The target was an outer membrane lipoprotein-sorting protein from Myxococcia, possibly a single domain of it: MRARIVLWVCLVATGAGAAGAEVALEPAPEGVDARAIAARVEDIFRGRTSFMEATMTITSPRLPEPRRVSFRSWDDRPEKRSFIRILAPPKDKGMGFLKLHPNLWNYIPRVERTLRVPPSMMLQSWMGSDFTNDDLVRESSQLDDYDHSLLGVDPDQAGRRAYVLEYRPHEDAPVIWGRILSWVDSESYAPLRQDFFDEAGERLREQHFADIRDVQGRPFPHSWSMTPLDKEGHETAIEIHAVRFDEDFDDAIFTKRNLTRAQVRGLGK

The starting binder was a nanobody: QVQLVESGGGLVQPGRSLRLSCAASGYNISLKFSAWYRQAPGKQRELVASISTLGNTNYADSVKGRFTISRDNGKNTVYLQMNSLKPEDTAVYYCNVFFGRYWGQGTQVTVSS

The predicted pose of the binder on its target:
């Protein structure tokens, strides 16, 4: 298999956990605004508001079989608030996550406790998965917390011609990534892939997007994956069953009162 | 080391059927988004069918009702059942797992009289 990882050719053509024989990026077209592309990608994922219903499948060597977690998610980008409710499995049903920037709370119904997740824990695993709390509640912004540049064009990322963008965090950004590389379909701006590097330049995780279908004018990926490259056998996938953008939400959804309810209520009644 | 081995391609007459198999080794395909792609000469590689970790399937419009993707988790194998084959289905067919990270070498399918 030939990996189309120009970044790996610039660093290492193929490597431990890294894909690929080298593929040189084609030169970027002139006049392409990398920040504008990053803004479109953020709009594709989030809209002004978004509602999602999804199932996460968590695989690791520590699990005798894959673990599945089903949830609903409400995201309100302008108001910087997010709510997640776990629907399954039964042992986790009713668990909630409320983000009111910059705070995150987790409600655990079995013991009827609300825990504040400290800012230092925002980049820790969400539900034992390979996604972080920040990945799920979108506390950081790949648009607002980073500088963007266009490195070139990958002629064939999973059958698509893709812009390859580099995101570099601002000095004060609340992230652990020293660099993100983002593959974006050059015609539709559909997000295809992201590679995440630490501050020392090691590639730590790889995210892929598939099953791209139109949702309200957005080429939206209904399948997401996350693979940590330093943890053999670990992988998490998300399948999106329903997504809706740009609805006005009842403010009651984003409250501690709603967080501690035993059943999901206030879902835009 | 991950290997994907496609089999079941060949030359067939229009209207006939073929079943492609993709056997994985060094990787557990049962937990992965999997797909079949094809590439005809001079054309971009295109998605033919996909199957999610939950078993949900999607198909290109050109193959709906004729092709069926399936996965046997116990055999670590993904299948593409191709019925009512047409000359337009002539292509190299590639197995893909994990969202484009792992690809097979491809198997040729030729549909001609």

The site lay mainly on target strands bearing His208, Ala210, Ser223 to Thr227, Glu235 and Glu239, with a flanking loop around Ala158. All three CDRs and part of the nanobody framework reached it. Numbering is sequential along each chain and follows no antibody scheme. All structures and binding outcomes were computed, and none was tested experimentally.

The first step changed arginine 101 to asparagine in CDR3, which was predicted to impair binding. Arg101 had formed a salt bridge with target Glu206, whereas the variant could not be placed reliably. A shorter, neutral side chain presumably could not replace that charge pairing, and arginine was retained.

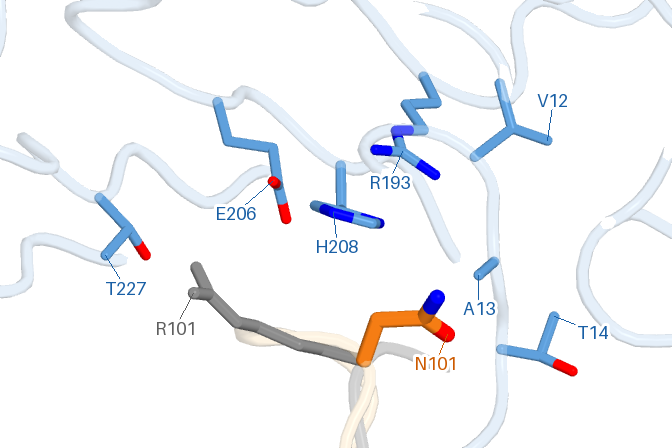
Arginine 101 to asparagine (old side chain gray, new orange), with target residues including Glu206 and His208 in blue. Each close-up shows one of several predicted models, with close polar atoms joined by dashes; the text goes by what most predictions agree on, which may be fewer bonds.

Changing phenylalanine 99 to alanine, also in CDR3, was predicted to stabilize the complex. Phe99 had contacted target His208, Ala210 and Ser223 to Ser225, and alanine kept only the last stretch. The binder shifted, losing a salt bridge to target Asp156 and a hydrogen bond to Glu239, while its framework Tyr37 gained a hydrogen bond to the backbone of target Asp211. Removing the ring may have let the nanobody settle more favorably against the strands. This variant became the parent sequence.

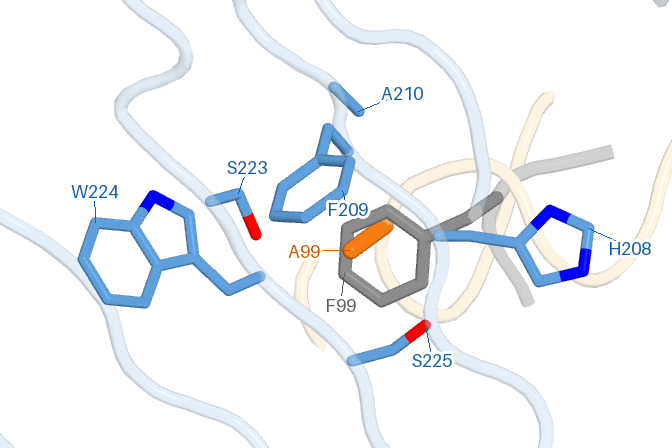
Phenylalanine 99 to alanine, with target His208 to Ala210 and Ser223 to Ser225.

With asparagine 96 changed to serine, the modelled interface was about as good as before. This CDR3 residue had only grazed target Ala210, and serine made no lasting contact. Hydrogen bonds to target Thr59 and Asp211 disappeared elsewhere at no evident cost. The parent sequence stayed the same.

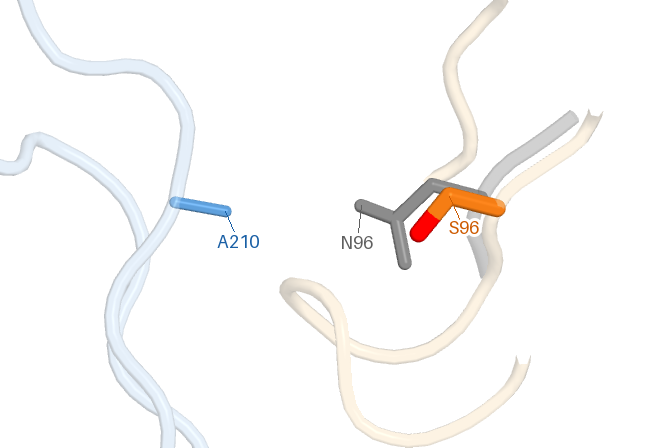
Asparagine 96 to serine, with target Ala210.

The next step paired leucine 31 to proline in CDR1 with serine 52 to threonine in CDR2, and the modelled interface improved. Proline lay against target Pro66, as leucine had, while threonine packed against target Glu239, which serine had scarcely reached. Binder Gln44, Arg45 and Asn58 gained hydrogen bonds to target Glu187, Arg160 and Arg213, respectively. A stiffer loop or threonine's extra methyl group could have helped, but their contributions were not separated. Both changes were carried forward.

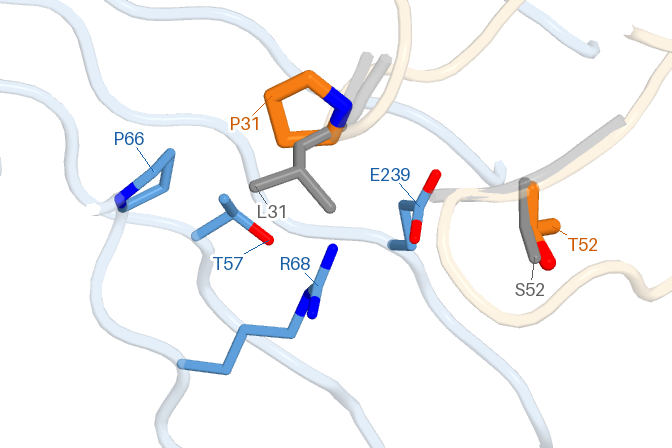
Leucine 31 to proline and serine 52 to threonine, with target Pro66, Arg68 and Glu239.

Changing threonine 52 to serine together with phenylalanine 98 to arginine was predicted to destabilize the complex severely. Phe98 in CDR3 had rested on target Ser225 and Glu235 to Ala237, and Thr52 on Glu239. No dependable pose emerged for the variant, which was discarded. A flexible, charged chain may have been a poor substitute for the flat ring, although the change at 52 could also have contributed.

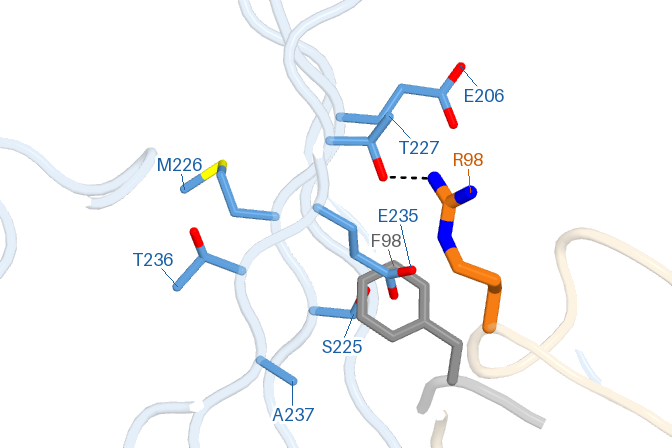
Phenylalanine 98 to arginine, with target Ser225 to Thr227 and Glu235 to Ala237.

A variant with alanine 99 changed to isoleucine was predicted to bind far worse. Isoleucine extended the packing to target Phe209 and Ala210 but lacked the backbone hydrogen bond to Ser225 that alanine made in the parent sequence. Binder Tyr37 also lost its bond to target Asp211. As with phenylalanine, bulk here seemed to hinder a close fit despite touching more of the target. Alanine was kept.

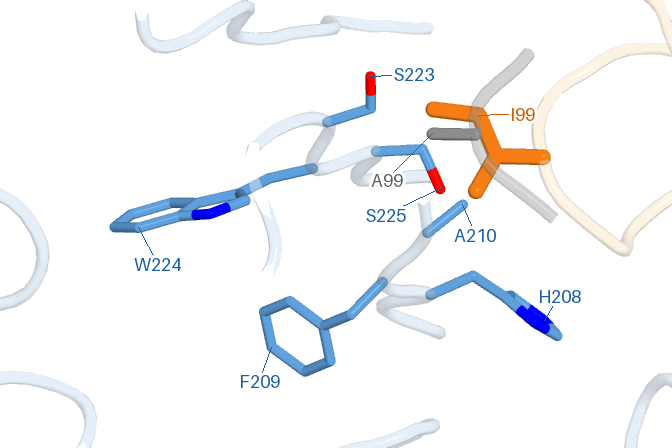
Alanine 99 to isoleucine, with target Phe209, Ala210 and Ser223 to Ser225.

Proline 31 to leucine and phenylalanine 33 to leucine, both in CDR1, were together predicted to impair binding greatly. Pro31 had touched target Pro66, and Phe33 had covered target Ala210, Asp211 and Ser223. The variant's placement was uncertain, so the loss of loop rigidity could not be distinguished from the loss of aromatic surface. Neither change was adopted.

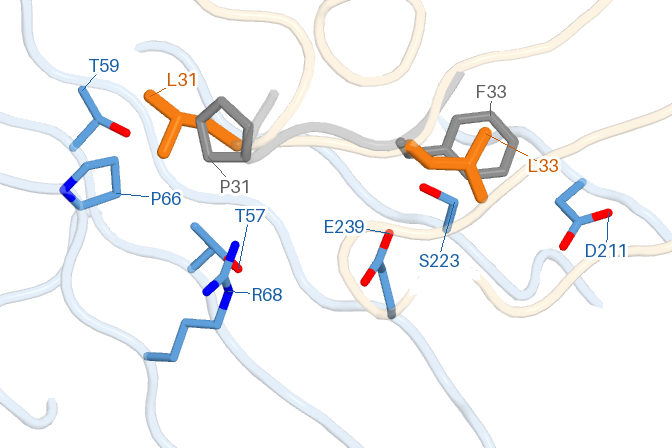
Phenylalanine 33 to leucine and proline 31 to leucine, laid onto the parent's pose, with target Pro66, Asp211 and Ser223.

When leucine 54 to lysine in CDR2 was combined with glycine 100 to phenylalanine in CDR3, the modelled interface deteriorated sharply. Leu54 had only brushed target Thr55 and His241, while the Gly100 backbone had hydrogen-bonded to target His208. The variant had no reliable pose and was dropped. A ring at 100 may have crowded that backbone contact, though the new charge at 54 was not excluded as a cause.

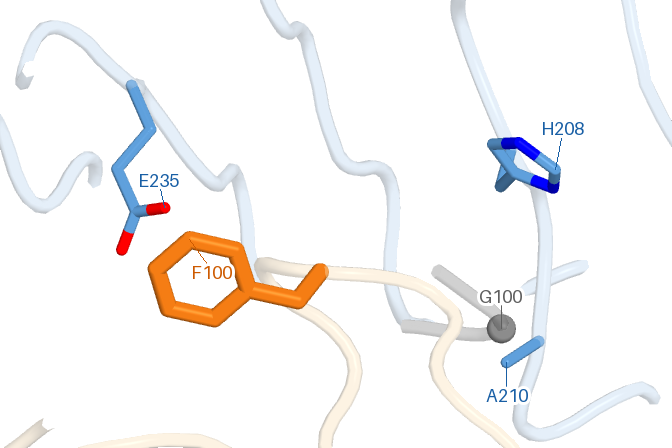
Glycine 100 to phenylalanine, laid onto the parent's pose, with target His208 and Ala210.

Threonine 53 to serine with glycine 100 to glutamine was predicted to destabilize the complex. In CDR2, serine kept threonine's hydrogen bonds to target Glu239 and added a backbone bond to Arg68, but no longer packed on Glu239. Glutamine contacted target Phe209 and Ala210 in place of glycine's backbone bond to His208. Either lost interaction might have outweighed the new ones, and the parent sequence stood.

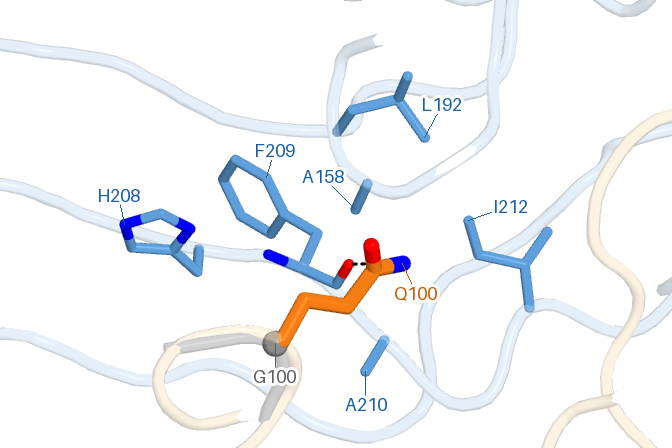
Glycine 100 to glutamine, with target His208, Phe209 and Ala210.

The change of proline 31 to valine gave a binder predicted to bind worse, and it was set aside. Both residues packed on target Pro66, so local contacts did not explain the result. Farther away, binder Gln44 lost hydrogen bonds to target Arg161 and Glu187, hinting that proline's constraint on the backbone influenced how the whole nanobody sat.

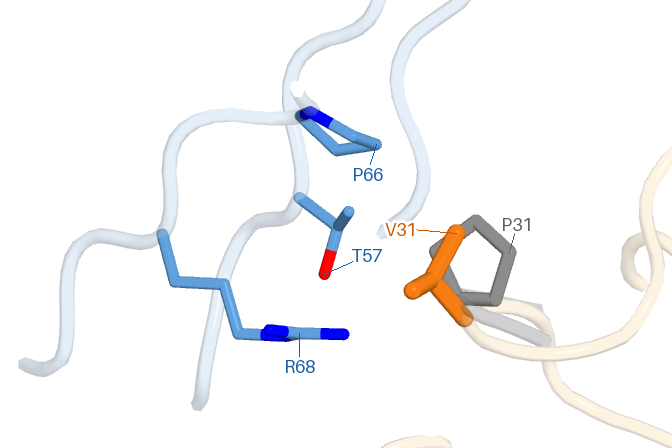
Proline 31 to valine, with target Thr57, Pro66 and Arg68.

Threonine 53 to histidine and alanine 99 to leucine jointly made the modelled interface deteriorate greatly. Thr53 had engaged target Glu239 and Ala99 had fitted against target Ser223 to Ser225, but the variant could not be positioned with confidence. The result agreed with limited room at 99, although histidine may also have been responsible. Both changes were rejected.

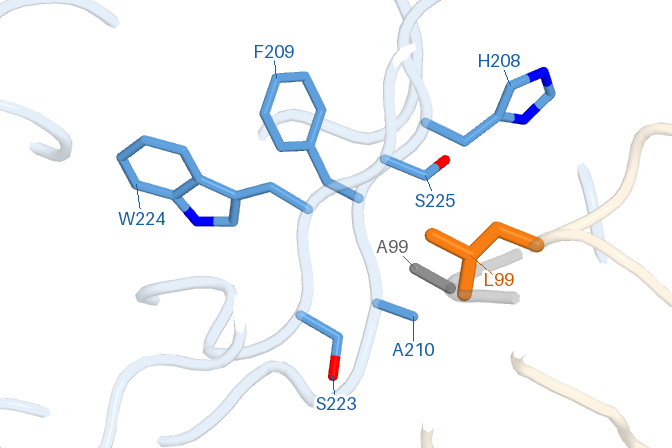
Alanine 99 to leucine, with target His208 to Ala210 and Ser223 to Ser225.

A step changing threonine 52 to asparagine and threonine 53 to valine was predicted to improve binding. Residue 52 exchanged packing on target Glu239 for a hydrogen bond to His241. Valine gave up threonine's side-chain hydrogen bond to Glu239, kept the backbone one, and spread its packing to target Thr55 and Arg68. In CDR1, Pro31 and Phe33 gained backbone hydrogen bonds to target Arg68 and Glu239, and Lys32 met target Thr57. Valine resembles threonine in shape but is nonpolar, which may have suited the carbon-rich parts of these target side chains. The pair, whose effects were not separated, entered the parent sequence.

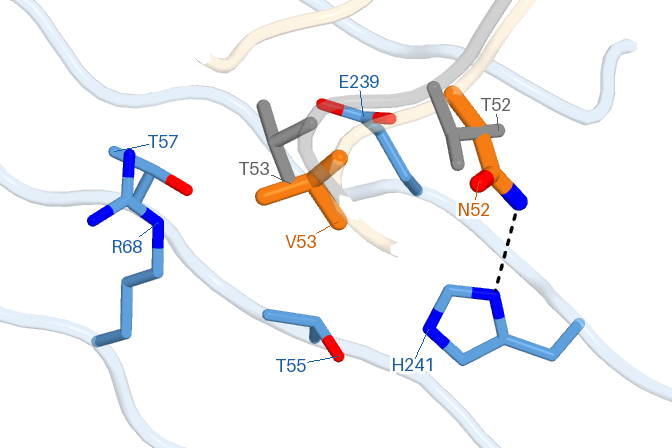
Threonine 52 to asparagine and threonine 53 to valine, with target Thr55, Arg68, Glu239 and His241.

Changing leucine 54 to phenylalanine was predicted to impair binding severely. The ring kept leucine's contact with target His241 and added Thr55, but binder Asn52 lost its hydrogen bond to His241 and Lys32 left target Thr57. The larger side chain probably disturbed its neighbors' fit, and leucine remained.

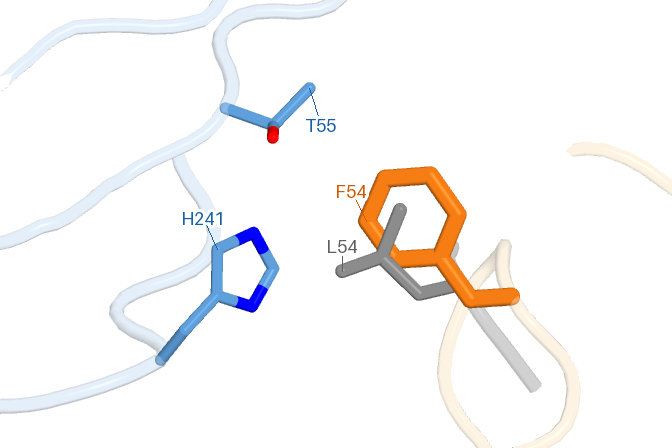
Leucine 54 to phenylalanine, with target Thr55 and His241.

With phenylalanine 33 changed to tyrosine and phenylalanine 98 to glutamine, the nanobody was predicted to bind much worse. Tyrosine added a hydrogen bond to target Asp211 but lost the contacts with Glu239. Glutamine hydrogen-bonded to target Ser225 and Thr227 but no longer covered Thr236 and Ala237. The new polar bonds apparently did not repay the lost packing, though neither change could be blamed alone. Both phenylalanines were retained.

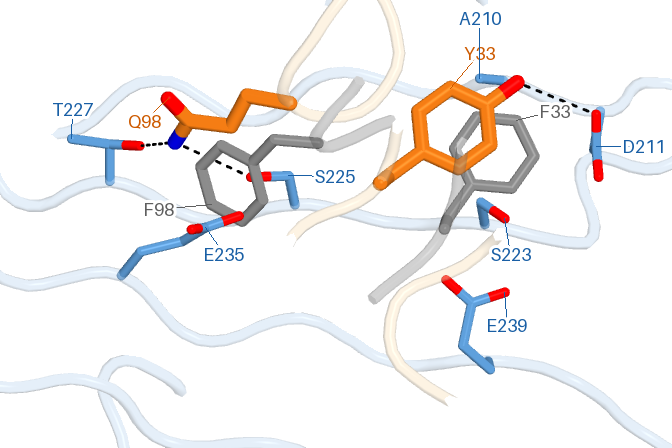
Phenylalanine 33 to tyrosine and phenylalanine 98 to glutamine, with target Asp211, Ser225, Thr227, Glu235 and Glu239.

Serine 50 to tyrosine in CDR2 was predicted to destabilize the complex strongly and was not kept. Like serine, tyrosine hydrogen-bonded to target Asp211, and it also packed there. However, binder Phe33 lost contact with Asp211, and Pro31 and Lys32 lost interactions with target Arg68 and Thr57, suggesting that the ring displaced CDR1.

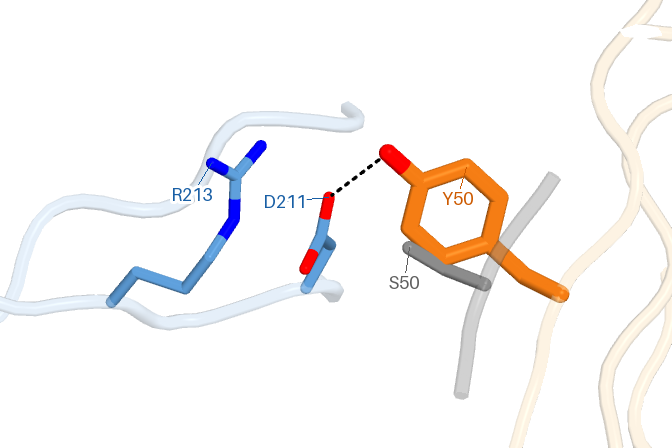
Serine 50 to tyrosine, with target Asp211 and Arg213.

Proline 31 to valine was tried again, now alongside Asn52 and Val53, and the modelled interface deteriorated sharply. Proline had packed on target Arg68 and bonded to it through the backbone, whereas valine only skimmed Pro66 and Arg68. Binder Lys32 and Phe33 also lost interactions with target Thr57 and Glu239. The larger penalty in this background suggested that proline supported the added CDR1 contacts, and it was retained.

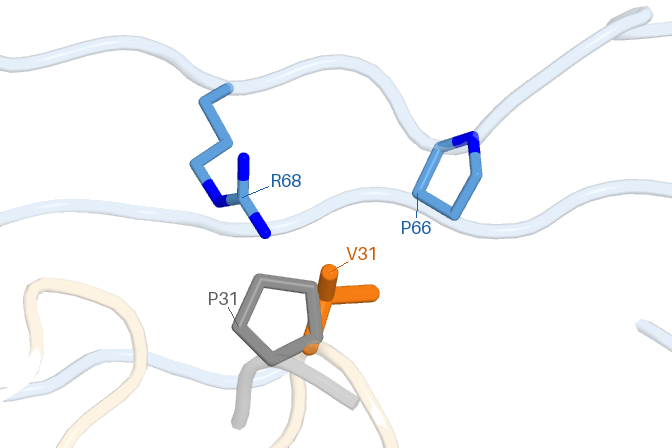
Proline 31 to valine, with target Pro66 and Arg68.

The best design carried leucine 31 to proline, serine 52 to asparagine, threonine 53 to valine and phenylalanine 99 to alanine. It was predicted to bind far better than the starting nanobody, and its interface was modelled with confidence.

Its sequence was: QVQLVESGGGLVQPGRSLRLSCAASGYNISPKFSAWYRQAPGKQRELVASINVLGNTNYADSVKGRFTISRDNGKNTVYLQMNSLKPEDTAVYYCNVFAGRYWGQGTQVTVSS

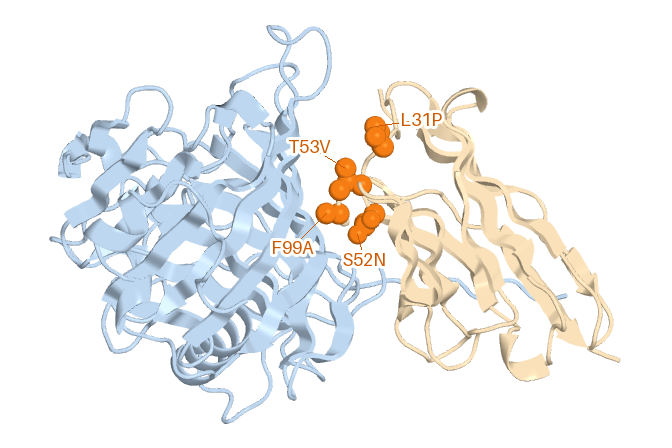
The final complex, with the target pale blue, the binder pale orange and the side chains that differ from the start as orange spheres.

Overall, the predictions favored a binder lying close against the target's strands. In CDR3, that meant a small Ala99 against target Ser223 to Ser225 and Arg101 paired with target Glu206. In CDR1 and CDR2, they favored a rigid Pro31 at target Arg68, a small polar Ser50 at Asp211, and Asn52 with nonpolar Val53 across Thr55, Glu239 and His241, with leucine beside them at 54. Paired changes gave less direct support for Gly100 at target His208 and for phenylalanines at 33 and 98, over target Ala210 and Glu235 to Ala237, respectively. Binder Tyr27 and Lys32 at target Glu235, and framework contacts with the Ala158 loop, completed the interface but were never varied. The predictions argued against added bulk at 50, 54 or 99, against removing the charge at 101 or the proline at 31, and against gaining local contacts at the expense of neighboring ones.